A binder for this site on acylphosphatase from Lachnospiraceae faces a mixed chemical problem. Helices and loops present aliphatic and aromatic side chains, which favor burial, right beside charged and polar groups, which need water or a hydrogen-bonding partner. The binder is a nanobody of 116 residues. All structures and outcomes here are computed predictions, and none comes from an experiment.

Target sequence: MTIRRYYKVYGEVQAVGFRHFSKVVADEYHLTGYVRNEYDGSVTIEVQGEEDIVRNFLEEVEKVSYHIEISRFSWENLAICSQETSFSIL

Starting nanobody: QVQLVESGGGLVQPGGRLRLSCAASGFTVSTASMQWYRQSPGTERELVAAIFAGTGETDYGDSVKGRFTISRDNAKTTVYLEMNSLKPEDTATYYCSALIRLRHYWGRGTQVTVSS

In silico complex, binder last:
Amino acid sequence: MTIRRYYKVYGEVQAVGFRHFSKVVADEYHLTGYVRNEYDGSVTIEVQGEEDIVRNFLEEVEKVSYHIEISRFSWENLAICSQETSFSIL
Amino acid sequence: QVQLVESGGGLVQPGGRLRLSCAASGFTVSTASMQWYRQSPGTERELVAAIFAGTGETDYGDSVKGRFTISRDNAKTTVYLEMNSLKPEDTATYYCSALIRLRHYWGRGTQVTVSS
Repeated sequence: MTIRRYYKVYGEVQAVGFRHFSKVVADEYHLTGYVRNEYDGSVTIEVQGEEDIVRNFLEEVEKVSYHIEISRFSWENLAICSQETSFSIL
Repeated sequence: QVQLVESGGGLVQPGGRLRLSCAASGFTVSTASMQWYRQSPGTERELVAAIFAGTGETDYGDSVKGRFTISRDNAKTTVYLEMNSLKPEDTATYYCSALIRLRHYWGRGTQVTVSS
């Protein structure tokens, strides 16, 4: 089942590589969406694809990332965006 | 088997430049995300620059943005790091890494020392 999820992620998450590895993980699992650093030091992600992978997305990104520590995050499921074909770094 | 061999490190004065090379074998360079990391004694390994599989999009650490450039030559199976305006704080061992199917492979590193 395809779902779309918003994540807002806090911690040592604007260190080099978090957005890069988010895209690497998303591309490996054929997910779509985006990742963006926010001015308050948090990271926003919308990620869409297979439900089990979307639910585990942050864990998968952490596994391949050095020096990234997620201290907390929030999430919300969103409506599917059917025209989206890639995962972008914004 | 995957192998990564870094070269091009050395001693350079502040403000100088170096070009690092990472010769890759055992995989197709264009199909992997490639990265340069660095580590100074007593510190954790730090991502310096990355180049994405396929498209060649790049990303950089804030401390090197505008001074360093990552590139790749798919025909030569080599990834480069052009380092300009070098500072003493850039002194580190520099490691090439390939991320293949979510697993990192590492070279042995090459030393860069920026000192007067």

Numbering runs sequentially along each chain, not by an antibody scheme. Changes are always in the binder, and each design is compared with the parent sequence, the best one so far.

At the outset, the binder's CDR3 loop lies against the target's Phe21, Val24, Val25 and Val64, while CDR2 meets the target's His20, Lys23 and Ile89. The framework contributes too, with Tyr37 and Trp106 against the target's Tyr66, and Glu44 and Arg45 hydrogen bonded to its His67.

## Design 1

With tyrosine in place of Phe52, arginine in place of Glu57 and glutamine in place of Leu102, is the predicted binder stronger or weaker?

Result: Much weaker in the prediction, with no reliable placement on the target. In the parent, Phe52 in CDR2 rests on the target's His20, Lys23 and Ile89, and Glu57 has no steady partner. Leu102 in CDR3 covers the target's Val25, Glu28, Tyr29 and Val64. A polar amide may suit that largely greasy patch poorly, but the three changes cannot be separated.

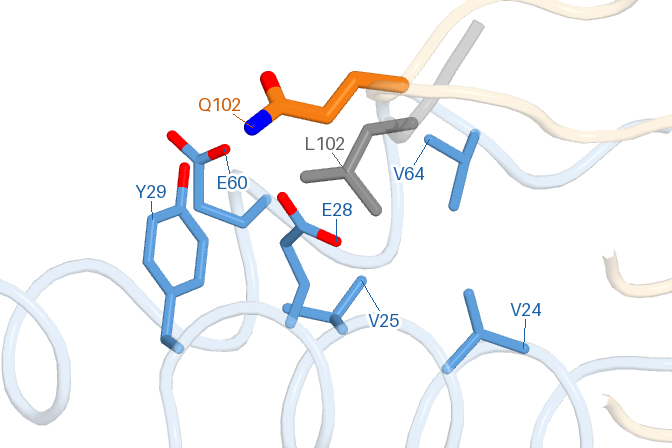
Glutamine in place of Leu102, overlaid on the parent's placement near target Val25, Tyr29 and Val64, with the old side chain gray, the new one orange and target residues blue. Each close-up shows one of several predicted models, with close polar atoms joined by dashes; some don't hold up in repeat predictions, and the text doesn't count them.

## Design 2

What affinity change is expected with leucine in place of Ile51, aspartate in place of Arg101 and phenylalanine in place of Leu102?

Result: A large predicted decrease, and the binding mode becomes uncertain. Ile51 and Arg101 only graze the target's His20 and Glu28, respectively. Aspartate could repel that glutamate, and a rigid ring may not fit where leucine does; neither idea is tested alone.

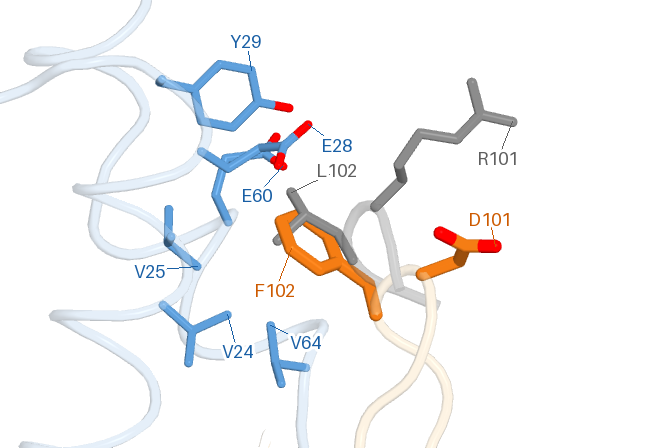
Phenylalanine in place of Leu102 and aspartate in place of Arg101, with target Val25, Glu28, Tyr29 and Val64.

## Design 3

How does a design with valine in place of Gln35, proline in place of Ala50 and arginine in place of Asp59 compare with the parent in predicted affinity?

Result: It falls far short, and no dependable complex emerges. In the parent, Gln35 in CDR1 touches the target's Phe21, Ala50 meets its His20, and Asp59 skims its Arg19. Proline might distort the binder's strand, or the new arginine might repel the target's Arg19.

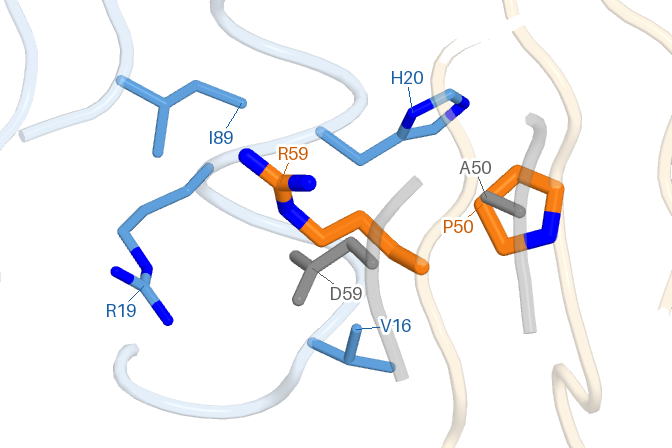
Arginine in place of Asp59 and proline in place of Ala50, with target Val16, Arg19 and His20.

## Design 4

Does tyrosine in place of Ile51 cost the binder predicted affinity?

Result: No, it gains predicted affinity. Isoleucine at this CDR2 position only brushes the target's His20, and tyrosine makes no steady contact at all. Elsewhere, Leu102 adds the target's Val24 while Phe52 leaves its Lys23. Direct contacts do not explain the gain, which may come from a shift in how the loop sits. Tyr51 is carried forward.

In this new parent, Phe52 lies on the target's His20 and Phe21, Glu57 hydrogen bonds to that histidine, and Asp59 touches the target's Val16.

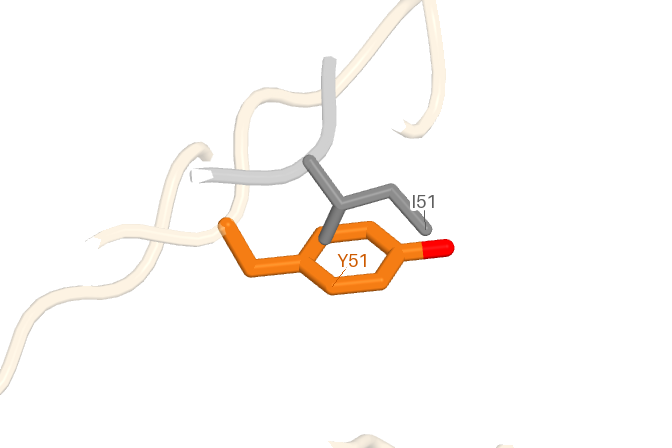
Tyrosine in place of Ile51, with no target residue close enough to be drawn.

## Design 5

Is the predicted effect of phenylalanine in place of His104 enhancing, neutral or detrimental?

Result: Strongly detrimental in the model. This CDR3 histidine lies against the target's Val64 and Tyr66 and hydrogen bonds to the Val64 backbone. Phenylalanine keeps only the nonpolar contact with Val64, and Gln35 loses the target's Phe21. The larger ring, unable to hydrogen bond, seems to sit poorly here.

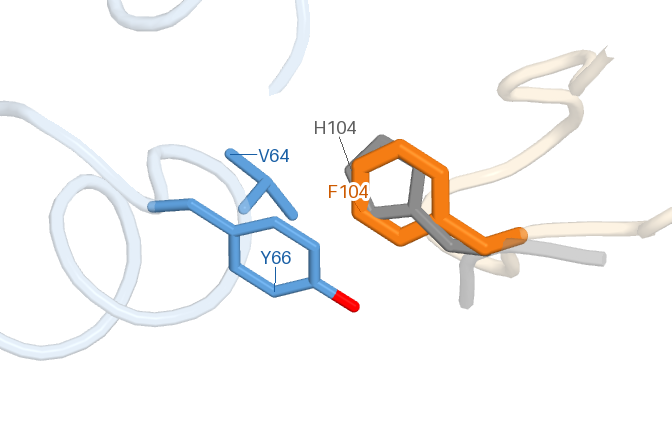
Phenylalanine in place of His104, with target Val64 and Tyr66.

## Design 6

True or false: phenylalanine in place of both Glu57 and His104 costs some predicted binding.

Result: True, predicted binding is lost. Position 57 trades its hydrogen bond to the target's His20 for contact with its Ile89. Phe104 reaches the target's Phe21, Val64 and Tyr66 but lacks the backbone bond. The loss is milder than with Phe104 alone, yet the broader contact does not restore the parent's standing.

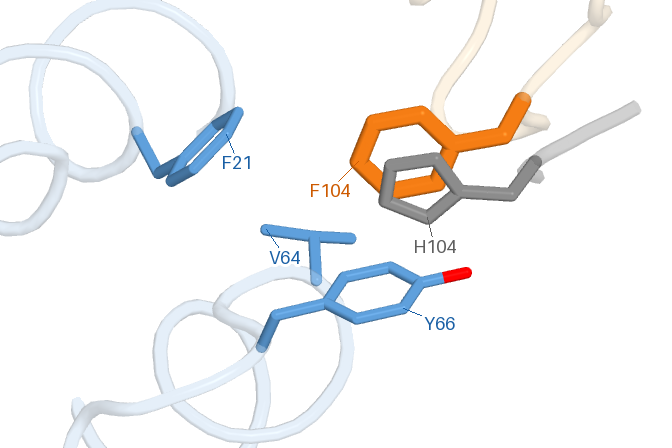
Phenylalanine in place of His104, with target Phe21, Val64 and Tyr66.

## Design 7

Would arginine in place of Gln35, glycine in place of Phe52 and leucine in place of Asp59 give a stronger or weaker predicted binder?

Result: Far weaker as modelled, without a settled position on the target. Glycine removes the ring that covers the target's His20 and Phe21, arginine brings bulk and charge to a position touching that same Phe21, and leucine alters the contact with its Val16. Any of these could contribute.

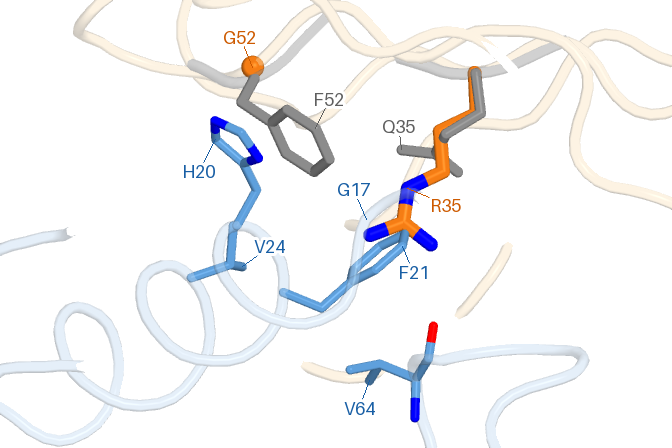
Arginine in place of Gln35 and glycine in place of Phe52, overlaid on the parent's placement near target His20, Phe21 and Val24.

## Design 8

What is the expected affinity change with leucine in place of Asp59, arginine in place of Leu102 and tryptophan in place of His104?

Result: A steep predicted decrease, with no trustworthy complex. Besides altering the contact with the target's Val16, this design rebuilds both CDR3 positions bordering its Val64. Burying arginine among valines is plausibly costly, and tryptophan may crowd the space histidine occupies.

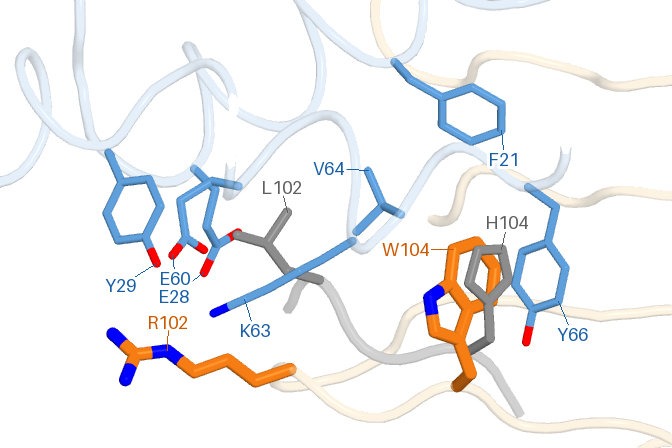
Arginine in place of Leu102 and tryptophan in place of His104, overlaid on the parent's placement near target Glu28, Tyr29, Val64 and Tyr66.

## Design 9

How does predicted affinity compare with the parent's given glycine in place of Thr55, serine in place of Leu102 and tyrosine in place of His104?

Result: It falls well below the parent's, and the model cannot place the binder with confidence. Glycine removes the CDR2 side chain touching the target's Lys23, serine is too short to cover leucine's patch, and tyrosine enlarges the ring beside the target's Val64. Losing leucine's coverage is a likely contributor, though never an isolated one.

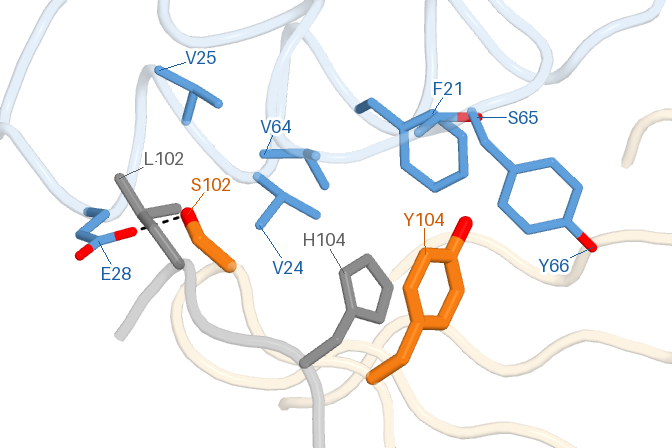
Serine in place of Leu102 and tyrosine in place of His104, with target Val24, Val25, Val64 and Tyr66.

## Design 10

Is predicted affinity lost with arginine in place of Phe52 and phenylalanine in place of Leu99?

Result: Yes, the predicted loss is large, and the arrangement is unresolved. Both original residues touch the target's Phe21, with Phe52 also on its His20 and Leu99, in CDR3, on its Val64. Arginine may be unwelcome near the target's Lys23, or the ring at 99 may be too bulky.

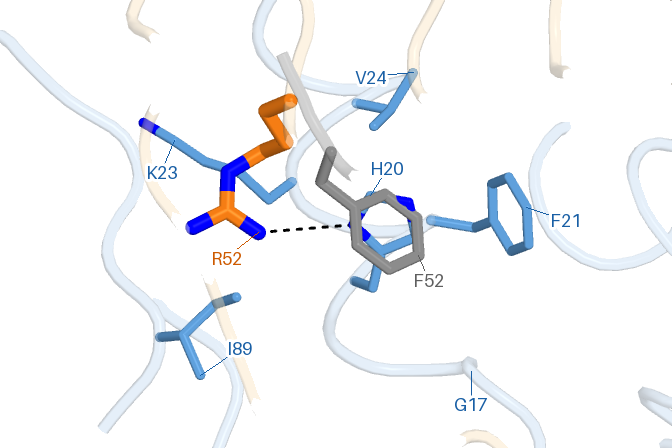
Arginine in place of Phe52, with target His20, Phe21 and Lys23.

## Design 11

Classify the predicted effect of phenylalanine in place of Glu57: enhancing, neutral or detrimental?

Result: Neutral in the prediction. A hydrogen bond to the target's His20 gives way to ring contact with the same residue, apparently an even exchange. This points to Phe104 as the liability in design 6. The parent stays unchanged.

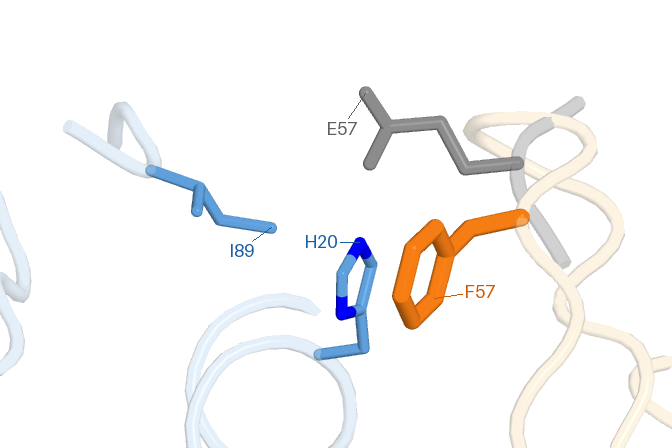
Phenylalanine in place of Glu57, with target His20 and Ile89.

## Design 12

True or false: glycine in place of Arg101, with phenylalanine in place of His104, costs predicted binding.

Result: True, the predicted binding drops. Position 101 grazes the target's Glu28 either way. Phe104 touches the target's Phe21 and Val64, giving up Tyr66 and the backbone hydrogen bond. Since Phe104 fares badly alone, glycine need not be at fault.

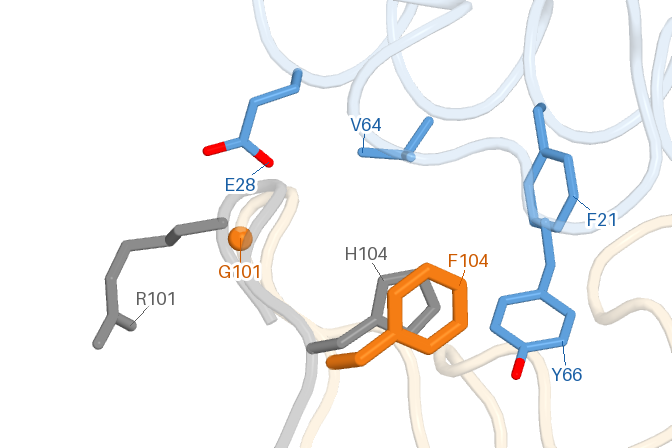
Phenylalanine in place of His104 and glycine in place of Arg101, with target Phe21, Glu28, Val64 and Tyr66.

## Design 13

Does tyrosine in place of Asp59 make a stronger or weaker predicted binder?

Result: Neither; the prediction is comparable to before. Where aspartate touches only the target's Val16, tyrosine also meets its Gly17 and His20 and hydrogen bonds to the backbone of its Ala15 and Val16. However, Gln35 loses the target's Phe21 and framework Leu47 loses its Val16. Gains and losses appear to cancel, and Asp59 stays.

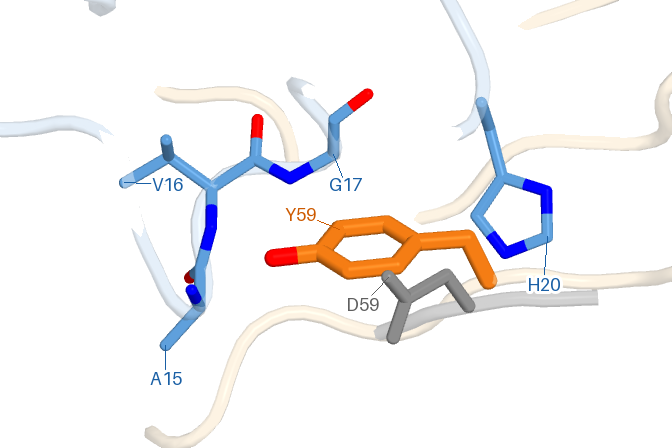
Tyrosine in place of Asp59, with target Ala15, Val16, Gly17 and His20.

## Design 14

What affinity change is expected from methionine in place of Phe52, glutamate in place of Asp59 and isoleucine in place of Arg101?

Result: A predicted decrease. Met52 keeps the target's His20 and exchanges its Phe21 for Lys23 and Val24. Glu59 leaves the target's Val16 and hydrogen bonds to the backbone of its Gly17 and His20, while position 101 stays peripheral. Ser33 also gains a bond to the target's His20, and Asp62 reaches its Ala15. These added contacts leave the decline unexplained.

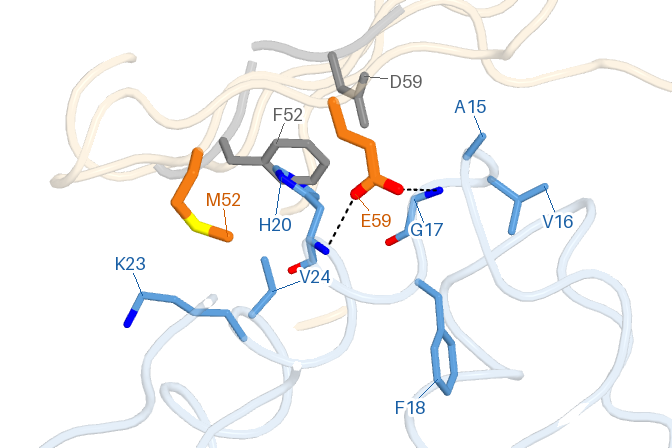
Methionine in place of Phe52 and glutamate in place of Asp59, with target Gly17, His20, Lys23 and Val24.

## Design 15

With asparagine in place of Phe52 and phenylalanine in place of Glu57, how does predicted affinity compare with the parent's?

Result: The design outperforms the parent in the model. Asn52 withdraws from the target's Phe21 and only brushes its His20, Lys23 and Val24. Phe57, replacing a hydrogen bond, spreads across the target's Arg19, His20 and Ile89, and Gln35 gains a hydrogen bond to that histidine. Phe57 alone is neutral, so Asn52 matters, perhaps by making room for the neighboring ring. Both changes are carried forward.

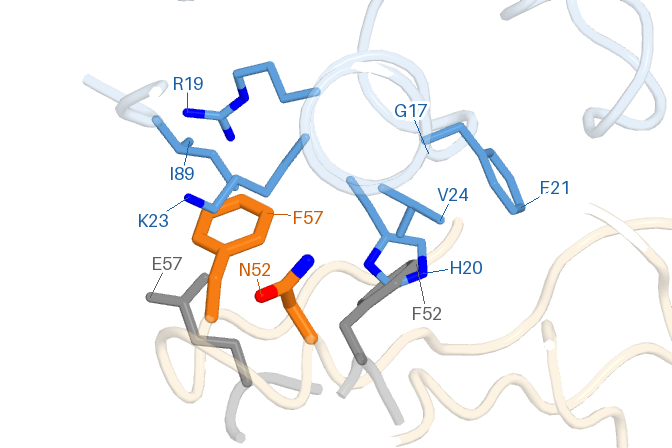
Asparagine in place of Phe52 and phenylalanine in place of Glu57, with target Arg19, His20, Lys23 and Ile89.

## Design 16

Does the binder lose predicted affinity with alanine in place of Ser33, histidine in place of Asn52 and methionine in place of His104?

Result: No, predicted affinity rises. Position 33 in CDR1 still only skims the target's His20 and Val24, while His52 settles against its Lys23. Met104 keeps the target's Phe21 but gives up Tyr66 and the Val64 backbone bond, so that bond is dispensable here. Flexible methionine may fit where phenylalanine struggles, although no single change can take the credit.

Elsewhere, Gln35 adds packing on the target's His20, Arg45 reaches its Tyr66, and Glu44 approaches its similarly charged Glu69. All three changes are carried forward.

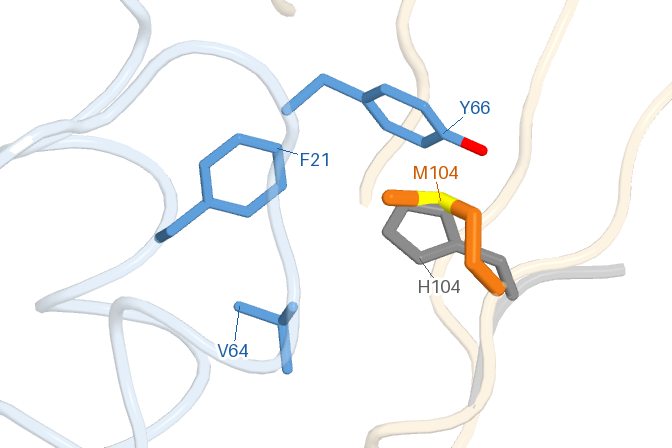
Methionine in place of His104, with target Phe21, Val64 and Tyr66.

## Design 17

Is glutamine in place of Ala33 predicted to be enhancing, neutral or detrimental?

Result: Severely detrimental, as computed. The longer side chain presses on the target's Val24, which alanine only skims. His52 gains contact with the target's His20, but Gln35 loses its packing there, and Glu44 loses its hydrogen bond to the target's His67 while moving away from Glu69. The extra bulk seems to displace the binder.

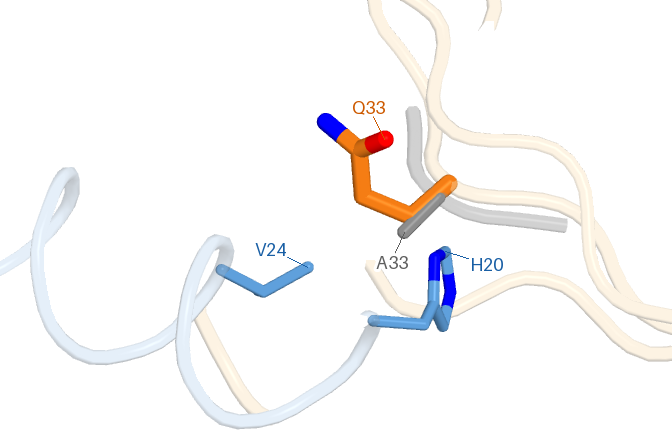
Glutamine in place of Ala33, with target His20 and Val24.

## Design 18

True or false: glycine in place of Tyr51, phenylalanine in place of Leu99 and tyrosine in place of Met104 together cost predicted binding.

Result: True, the predicted loss is large. Position 51 remains marginal, and Phe99 meets the same target residues as leucine: Phe21, Val24 and Val64. Tyr104 adds the target's Val64 and Tyr66 and restores the backbone bond, and Asp59 gains its Val16. However, Leu102 loses the target's Val64 and Glu44 its bond to His67. The two rings may crowd CDR3, or glycine may loosen CDR2.

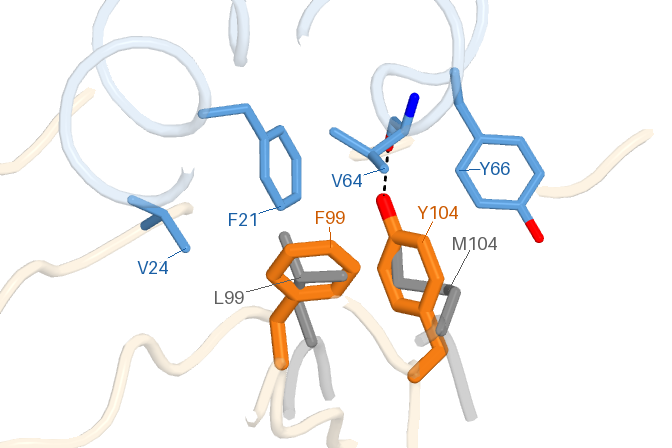
Phenylalanine in place of Leu99 and tyrosine in place of Met104, with target Phe21, Val24, Val64 and Tyr66.

## Design 19

Would aspartate in place of Ala33 make the predicted binder stronger or weaker?

Result: Weaker in the prediction. Aspartate turns light contact with the target's His20 and Val24 into close packing, and Gln35 again loses its packing on that histidine. Together with design 17, this suggests little room for a larger polar group at position 33.

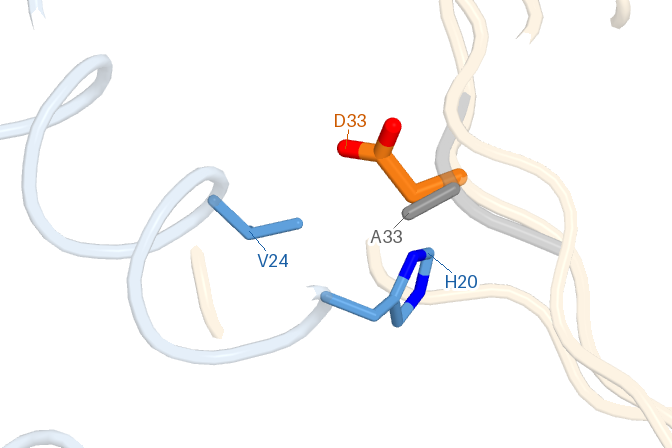
Aspartate in place of Ala33, with target His20 and Val24.

## What the target wants

The best sequence is design 16, which has a confidently modelled interface and is predicted to bind far better than the start. It carries Ala33, Tyr51, His52, Phe57 and Met104.

Final nanobody: QVQLVESGGGLVQPGGRLRLSCAASGFTVSTAAMQWYRQSPGTERELVAAYHAGTGFTDYGDSVKGRFTISRDNAKTTVYLEMNSLKPEDTATYYCSALIRLRMYWGRGTQVTVSS

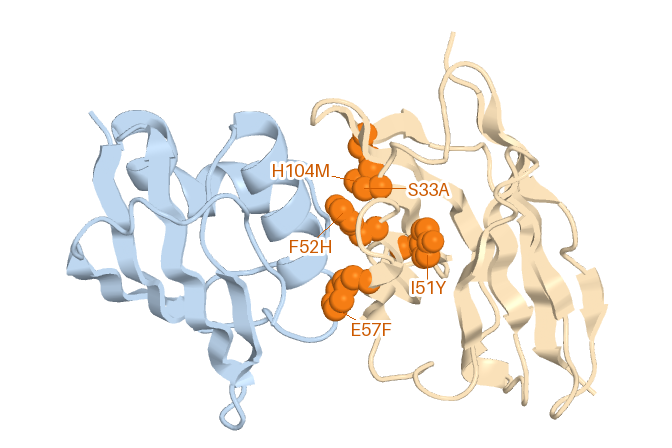
The whole final complex, with the target pale blue, the binder pale orange and side chains that differ from the start as orange spheres.

The predictions favor aliphatic side chains in CDR3: Leu99 and Leu102 over the target's valine-rich patch, and Met104 against its Phe21. Every design replacing either leucine fares much worse, though always alongside other changes.

Around the target's His20, they favor a small residue at 33, Gln35 as a hydrogen-bonding partner, and an aromatic ring at 57 paired with asparagine or histidine at 52. Tyr51 helps, apparently indirectly. Asp59 forms a salt bridge with the target's Arg19 in the final model, although tyrosine there is tolerated in an earlier parent. The unvaried framework holds the edges, with Tyr37 and Trp106 on the target's Tyr66, Glu44 and Arg45 on its His67, and Leu47 on its Val16.

The predictions argue against glutamine or aspartate at 33, phenylalanine at 104 and, less certainly, other bulky rings in CDR3. Added contacts deserve caution when they come at the expense of those the neighboring residues already make.